Biochemist: The target is a nitroreductase domain-containing protein from Halomonas: MHIHVLVRRVSELKHGVYEYEWNTHSLKLLDDKSPEGNLTGVGIGEQPWLEESAVVIALGANFDGPVKYFESQLPRGERGVRYVFMESGAAAQNAHLQATALGLGFVLVAGFDDAKAKNAFQFAPGFEPTALFCIGQRDD

The starting nanobody, numbered sequentially like the target: QVQLQESGGGLVQAGGSLRLSCVASGRNFQLWVMVWFRQAPGKERKFVAAIWDKRTKYAESVKGRFTISRDNAKNTVHLQMNSLKPEDTAVYYCHSFDIVLMQFYWGKGTQVTVSS

Backbone model:
């Protein structure tokens, strides 16, 4: 499982697009350009939270071939393959319930243009976005 | 493995104040939702306060008396508890939600006792 994070407004964290590094448990900055408008046209229908949220988290998975699975099966991430197939729907639902119960603005987006989302979040070839989580909406 | 360590509990007279702290081991703390819960003897664990970035939420029973804050440089969340009442007596638990990994962690708790 690959995790990419678009940061717009989080104190003490530079805006940009990040990749989560499983081996160091850190965020690697991929692009520090302003993310305003970066998700234009990504959502299917009216989904203003894609542009208004403080953070958007994108999950990506490799569904195209067995060779790409080894990246999520590296010794530090071997369990990730099972979690990708089991967790994308269940994890999204659980995260939504917990964020709502705590009063934090949290929106799951499953209706998006795959190619535009892949490009905006800079997923490597062979990895496809499966879910987007919008957190901390503007007037929240 | 992420660990949460609470401190600052103790015995205090009604009307007094305490400041609880919770230190997290882990990366990307600035993205975590940090939460305080409390559990009185024989009762269910109940929400007290939460913080994400600069946003906060409080239980009605503590609003105006308790303040949650965070220090991301020290991986620490605080709960300032003022105007304490005997009904605030409980074990206070630090709880976290790592939004990047969608993982939940609990501390071991710290006892707060408010005497009449």
């Amino acid at each position: 499982m690959h995790i990419h994070v678009l940061v717009r407004r989080v104190s003490e964290l530079k805006h940009g697009v990040y990749e989560y590094e499983w081996n160091t448990h850190s965020l690697k900055l991929l692009d520090d350009k302003s993310p305003e408008g970066n998700l234009t046209g990504v959502g299917i229908g009216e989904q203003p939270w894609l542009e208004e949220s403080a953070v958007v988290i994108a999950l990506g998975a490799n569904f195209d071939g067995p060779v790409k699975y080894f990246e999520s099966q590296l010794p530090r991430g071997e369990r990730g393959v099972r979690y990708v197939f089991m967790e994308s729907g269940a994890a999204a639902q659980n995260a939504h319930l917990q964020a709502t119960a705590l009063g934090l603005g949290f929106v799951l987006v499953a209706g998006f243009d795959d190619a535009k989302a892949k490009n905006a979040f800079q997923f490597a070839p062979g990895f496809e976005p499966t879910a987007l989580f919008c957190i901390g909406q503007r007037d929240d | 493995q992420v660990q949460l360590q609470e401190s600052g509990g103790g015995l205090v007279q009604a009307g007094g104040s305490l400041r609880l702290s919770c230190v997290a081991s882990g990366r990307n703390f600035q993205l975590w939702v940090m939460v305080w819960f409390r559990q009185a003897p024989g009762k269910e664990r109940k929400f007290v306060a939460a913080i994400w970035d600069k946003r906060t939420k409080y239980a009605e029973s503590v609003k105006g008396r308790f303040t949650i804050s965070r220090d991301n440089a020290k991986n620490t969340v605080h709960l300032q508890m003022n105007s304490l009442k005997p009904e605030d007596t409980a074990v206070y638990y630090c709880h976290s939600f790592d939004i990047v990994l969608m993982q939940f962690y609990w501390g071991k708790g710290t006892q707060v006792t408010v005497s009449s």

Structural biologist: Every structure and binding outcome here is predicted rather than measured.

Biochemist: Does V100W tighten or loosen binding?

Structural biologist: Loosens it sharply, by the look of the prediction. Val100 in the binder's CDR3 rests against target Tyr20, and with tryptophan no reliable pose emerges. The large ring may not fit, so the starting design remains the parent sequence.

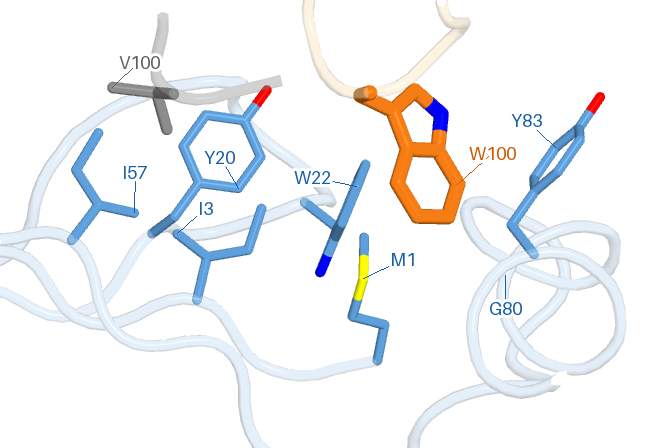
V100W overlaid on the parent's pose near target Tyr20 and Trp22, with the old side chain gray, the new orange and target residues blue. Each close-up shows one of several predicted models, with close polar atoms joined by dashes; the text goes by what most predictions agree on, which may be fewer bonds.

Biochemist: What is expected from D53P+F97L?

Structural biologist: Probably much diminished binding, with no dependable pose. Asp53 in CDR2 hydrogen-bonds to target Ser11, which proline's side chain cannot do, while Phe97 in CDR3 touches target Ala95. Either change could be responsible.

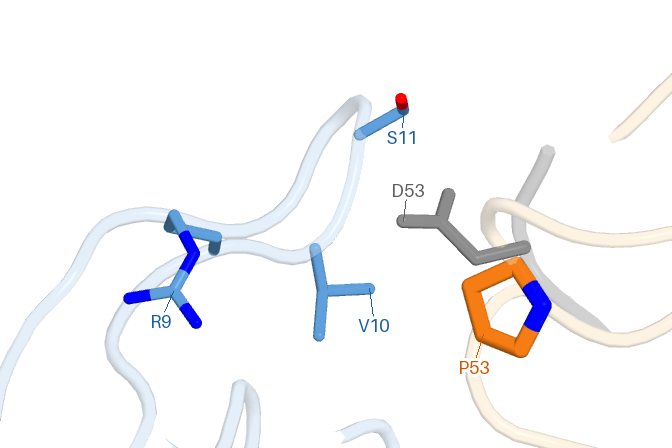
D53P overlaid on the parent's pose beside target Val10 and Ser11.

Biochemist: How does L31P+L101Y+F104N compare with the parent sequence?

Structural biologist: It is predicted to bind far more weakly, and its placement is uncertain. Binder Leu31 covers target Val10 and Leu13, Leu101 meets target Tyr20 and Trp22, and Phe104 grazes target Asn94. Disturbing several hydrophobic side chains together may be too much.

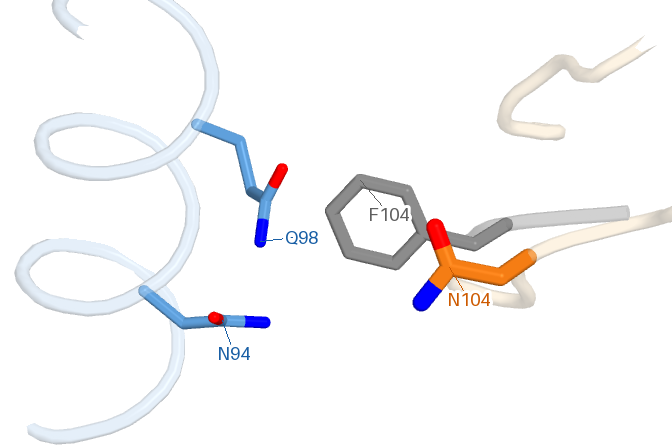
F104N overlaid on the parent's pose near target Asn94 and Gln98.

Biochemist: Does binding shift with L31I+R55Y+I99L?

Structural biologist: The model shifts it downward, leaving no convincing pose. Tyrosine cannot keep binder Arg55's salt bridge to target Asp140. The other changes reshape side chains that meet target Val10 and Leu13, and Ile57 and Ile135, so the cause is unresolved.

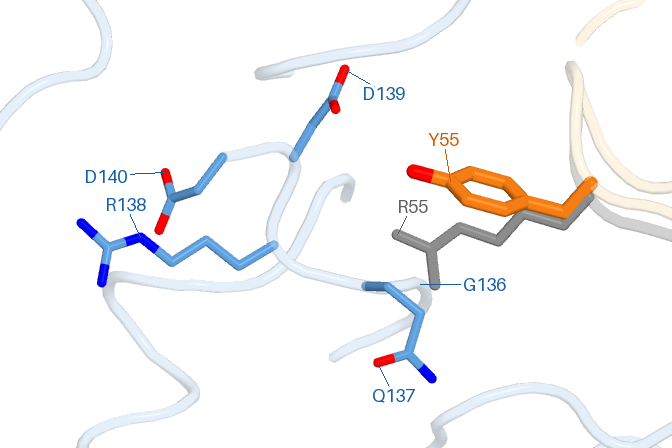
R55Y near target Gly136 and Asp140.

Biochemist: Is binding tighter or looser with N28T+V100M?

Structural biologist: Much looser, as modelled, without a settled pose. Asn28 in CDR1 hydrogen-bonds to the backbone of target His25. Threonine may not reach it, or methionine may crowd target Tyr20.

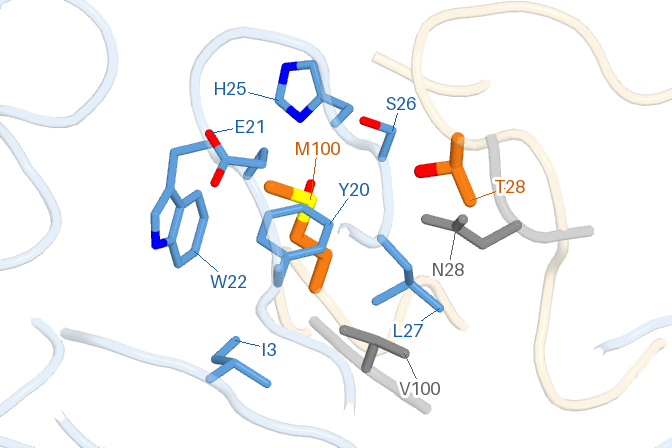
N28T+V100M overlaid on the parent's pose near target Tyr20, His25 and Leu27.

Biochemist: What should we expect of K57R+L101I?

Structural biologist: Probably improved binding, so this candidate becomes the parent sequence. Binder Lys57 leans on target Leu102, whereas arginine hydrogen-bonds to the backbone of target Gly103. Binder Ile101 keeps target Tyr20 and Trp22 and adds Ile3. Either gain could account for it.

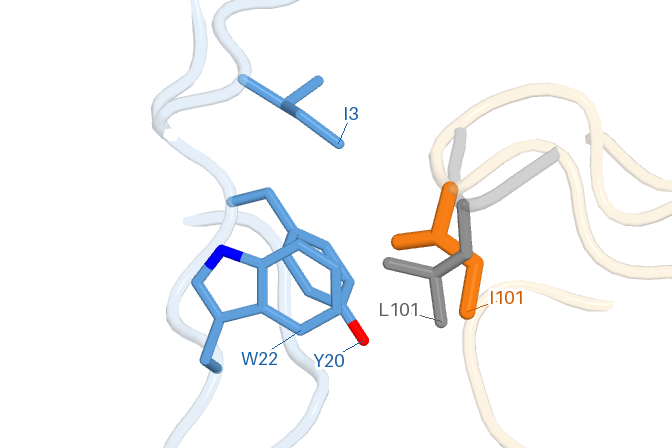
L101I among target Ile3, Tyr20 and Trp22.

Biochemist: Describe how the N28L candidate binds.

Structural biologist: More tightly than the parent sequence, the prediction says, and it is carried forward. Leucine gives up the hydrogen bond to target His25 but keeps Leu27 and adds Tyr20 and Ser26. Hydrophobic packing seems worth more here than that polar bond.

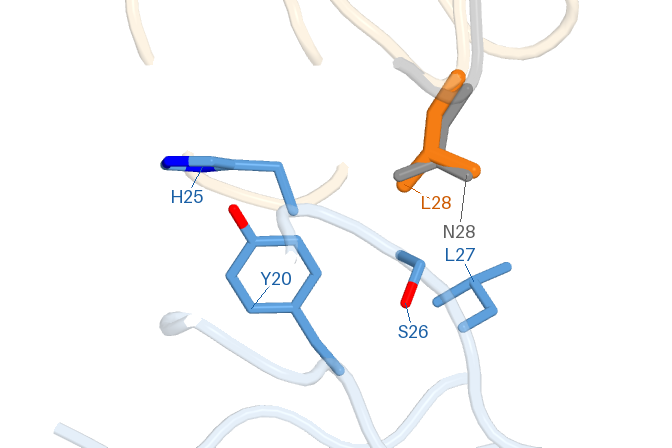
N28L beside target Tyr20, Ser26 and Leu27.

Biochemist: Which way, if any, does L28V+R57E move binding?

Structural biologist: Steeply downward in the model, with no trustworthy pose. Valine has less reach than binder Leu28 toward target Tyr20, and glutamate reverses the charge beside target Gly103. Both are plausible causes.

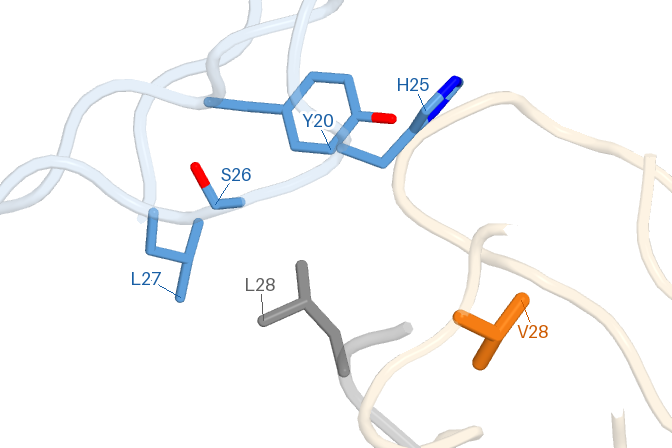
L28V overlaid on the parent's pose near target Tyr20 and Leu27.

Biochemist: Does V35T+R55T+V100A tighten or loosen it?

Structural biologist: Loosens it greatly, going by the prediction. Binder position 35 still touches target Leu102, but Thr55 loses the backbone hydrogen bonds arginine now makes to target Gly136 and Gln137. Binder Ala100 gives up target Val5 and Tyr20 and only brushes Ile3 and Ile57, suggesting an underfilled site.

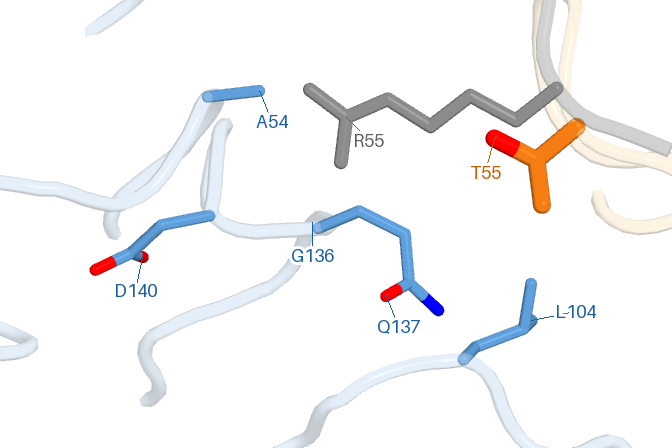
R55T near target Gly136, Gln137 and Asp140.

Biochemist: What is the expected outcome of R27Q+D53T+M102W?

Structural biologist: Probably diminished binding. Binder Trp102 keeps methionine's contacts, including target Ala95 and Phe133, and adds Ile3. However, Gln27 loses arginine's hydrogen bonds to the target backbone at Thr24 and His25, and Thr53 loses aspartate's to Ser11. Those losses may outweigh the added packing.

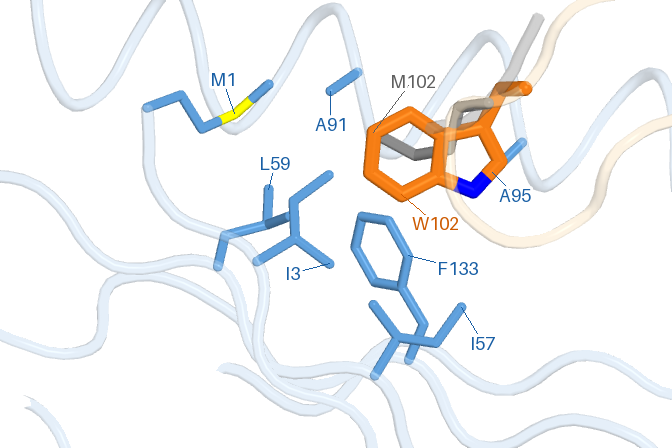
M102W among target Ile3, Ala95 and Phe133.

Biochemist: How does L28T+F104G bind relative to the parent sequence?

Structural biologist: Far more weakly, as computed, and no clear pose forms. Threonine shortens the side chain facing target Tyr20 and Leu27, while glycine removes the ring lying against target Gln98. Lost packing at either site could explain it.

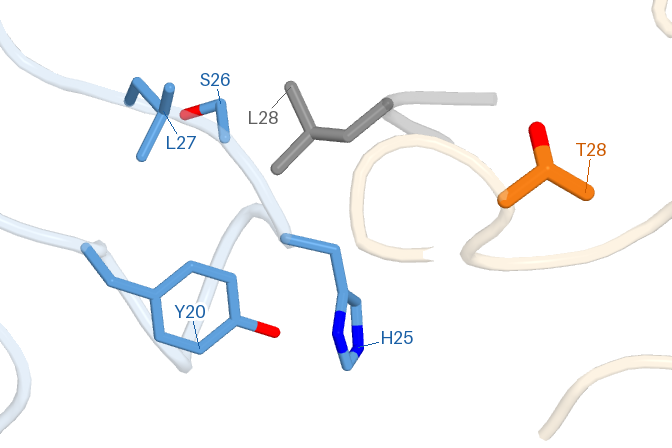
L28T overlaid on the parent's pose near target Tyr20 and Leu27.

Biochemist: Is there any shift with K54I?

Structural biologist: Essentially none is predicted, so the parent sequence stays. Lysine and isoleucine alike only skim target Ser11, suggesting this CDR2 position contributes little.

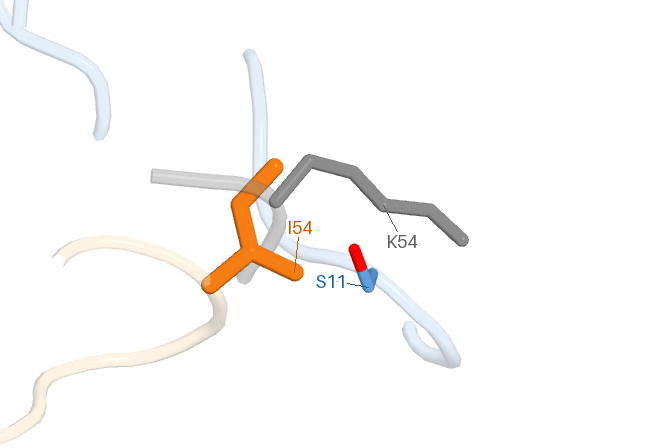
K54I beside target Ser11.

Biochemist: Is binding tightened or loosened by A50M+W52F+R55K?

Structural biologist: Tightened, by the look of the model, giving a new parent sequence. In CDR2, Met50 reaches lightly toward target Leu102 through Leu104, where alanine makes no lasting contact. Phe52 keeps target Ile135 and Gly136, sheds Val10, Ala54 and Val55, and gains Leu104. Lys55 loses arginine's backbone hydrogen bonds.

Meanwhile, binder Phe97 gains target Phe106 and binder Ile99 gains target Val55, though other CDR3 contacts lapse. Repacking may explain the improvement, but no single change can take credit.

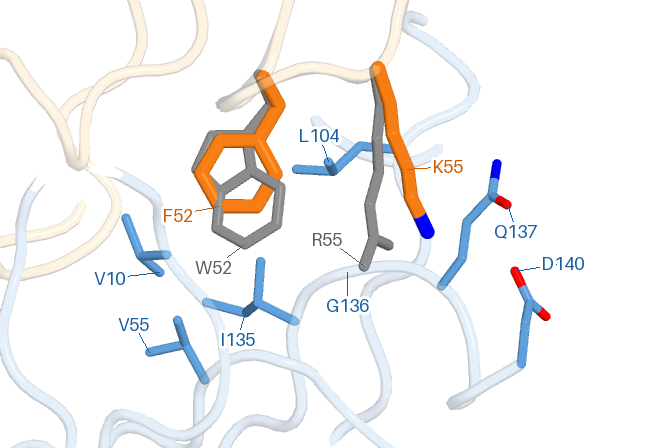
W52F+R55K near target Leu104, Ile135, Gly136 and Asp140.

Biochemist: What is expected with K54I+F97W?

Structural biologist: Probably unchanged binding, so neither is kept. Binder Ile54 still just skims target Ser11. Binder Trp97 retains target Leu104 and exchanges Phe106 for Ala95, Gln98 and Ala99, while binder Phe104 loses target Ala95.

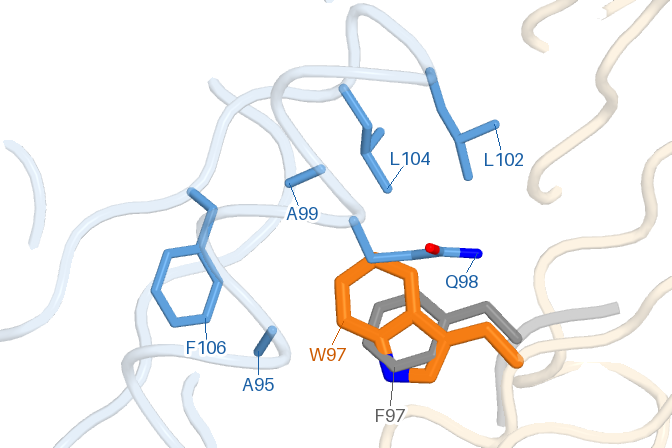
F97W near target Ala95, Gln98, Leu104 and Phe106.

Biochemist: Describe how F97W alone compares.

Structural biologist: It is predicted to bind about as well as the parent sequence, which stands. Tryptophan makes the same exchange, and binder His95 gains a hydrogen bond to target Gln98. Gains and losses apparently cancel.

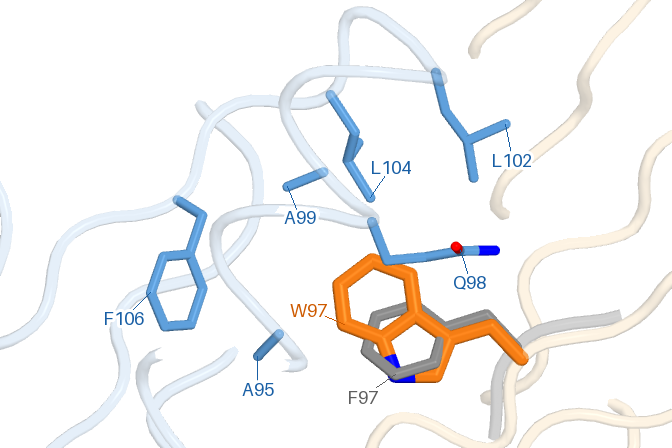
F97W beside target Ala95, Ala99 and Phe106.

Biochemist: Which design is best overall?

Structural biologist: The one carrying N28L+A50M+W52F+R55K+K57R+L101I: QVQLQESGGGLVQAGGSLRLSCVASGRLFQLWVMVWFRQAPGKERKFVAMIFDKKTRYAESVKGRFTISRDNAKNTVHLQMNSLKPEDTAVYYCHSFDIVIMQFYWGKGTQVTVSS

It is predicted to bind far better than the start, with moderate confidence in the interface.

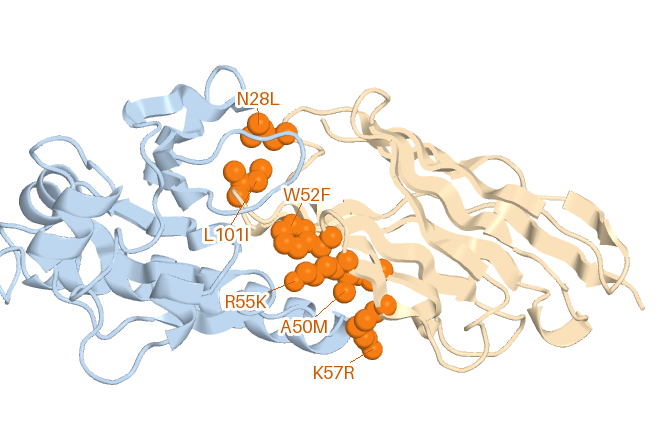
The final complex, with the target pale blue, the binder pale orange and side chains differing from the start as orange spheres.

Biochemist: What does this target want from a binder?

Structural biologist: The predictions favor well-fitted hydrophobic side chains. Binder Leu28, Val100 and Ile101 surround target Tyr20, and Leu31 covers target Val10 and Leu13. Binder Phe52 and Ile99 meet target Ile135, Met102 meets target Phe133, and either phenylalanine or tryptophan at 97 rests on target Leu104. Polar anchors complete the interface: binder Arg27 to the backbone of target Thr24, Asp53 to target Ser11, and Arg57 to the backbone around target Leu102. Binder position 54 seems tolerant.

The clearest thing to avoid is tryptophan at binder position 100. Shortening Leu28, removing Phe104's ring or replacing the polar anchors also looks unfavorable, though that evidence comes only from combined changes.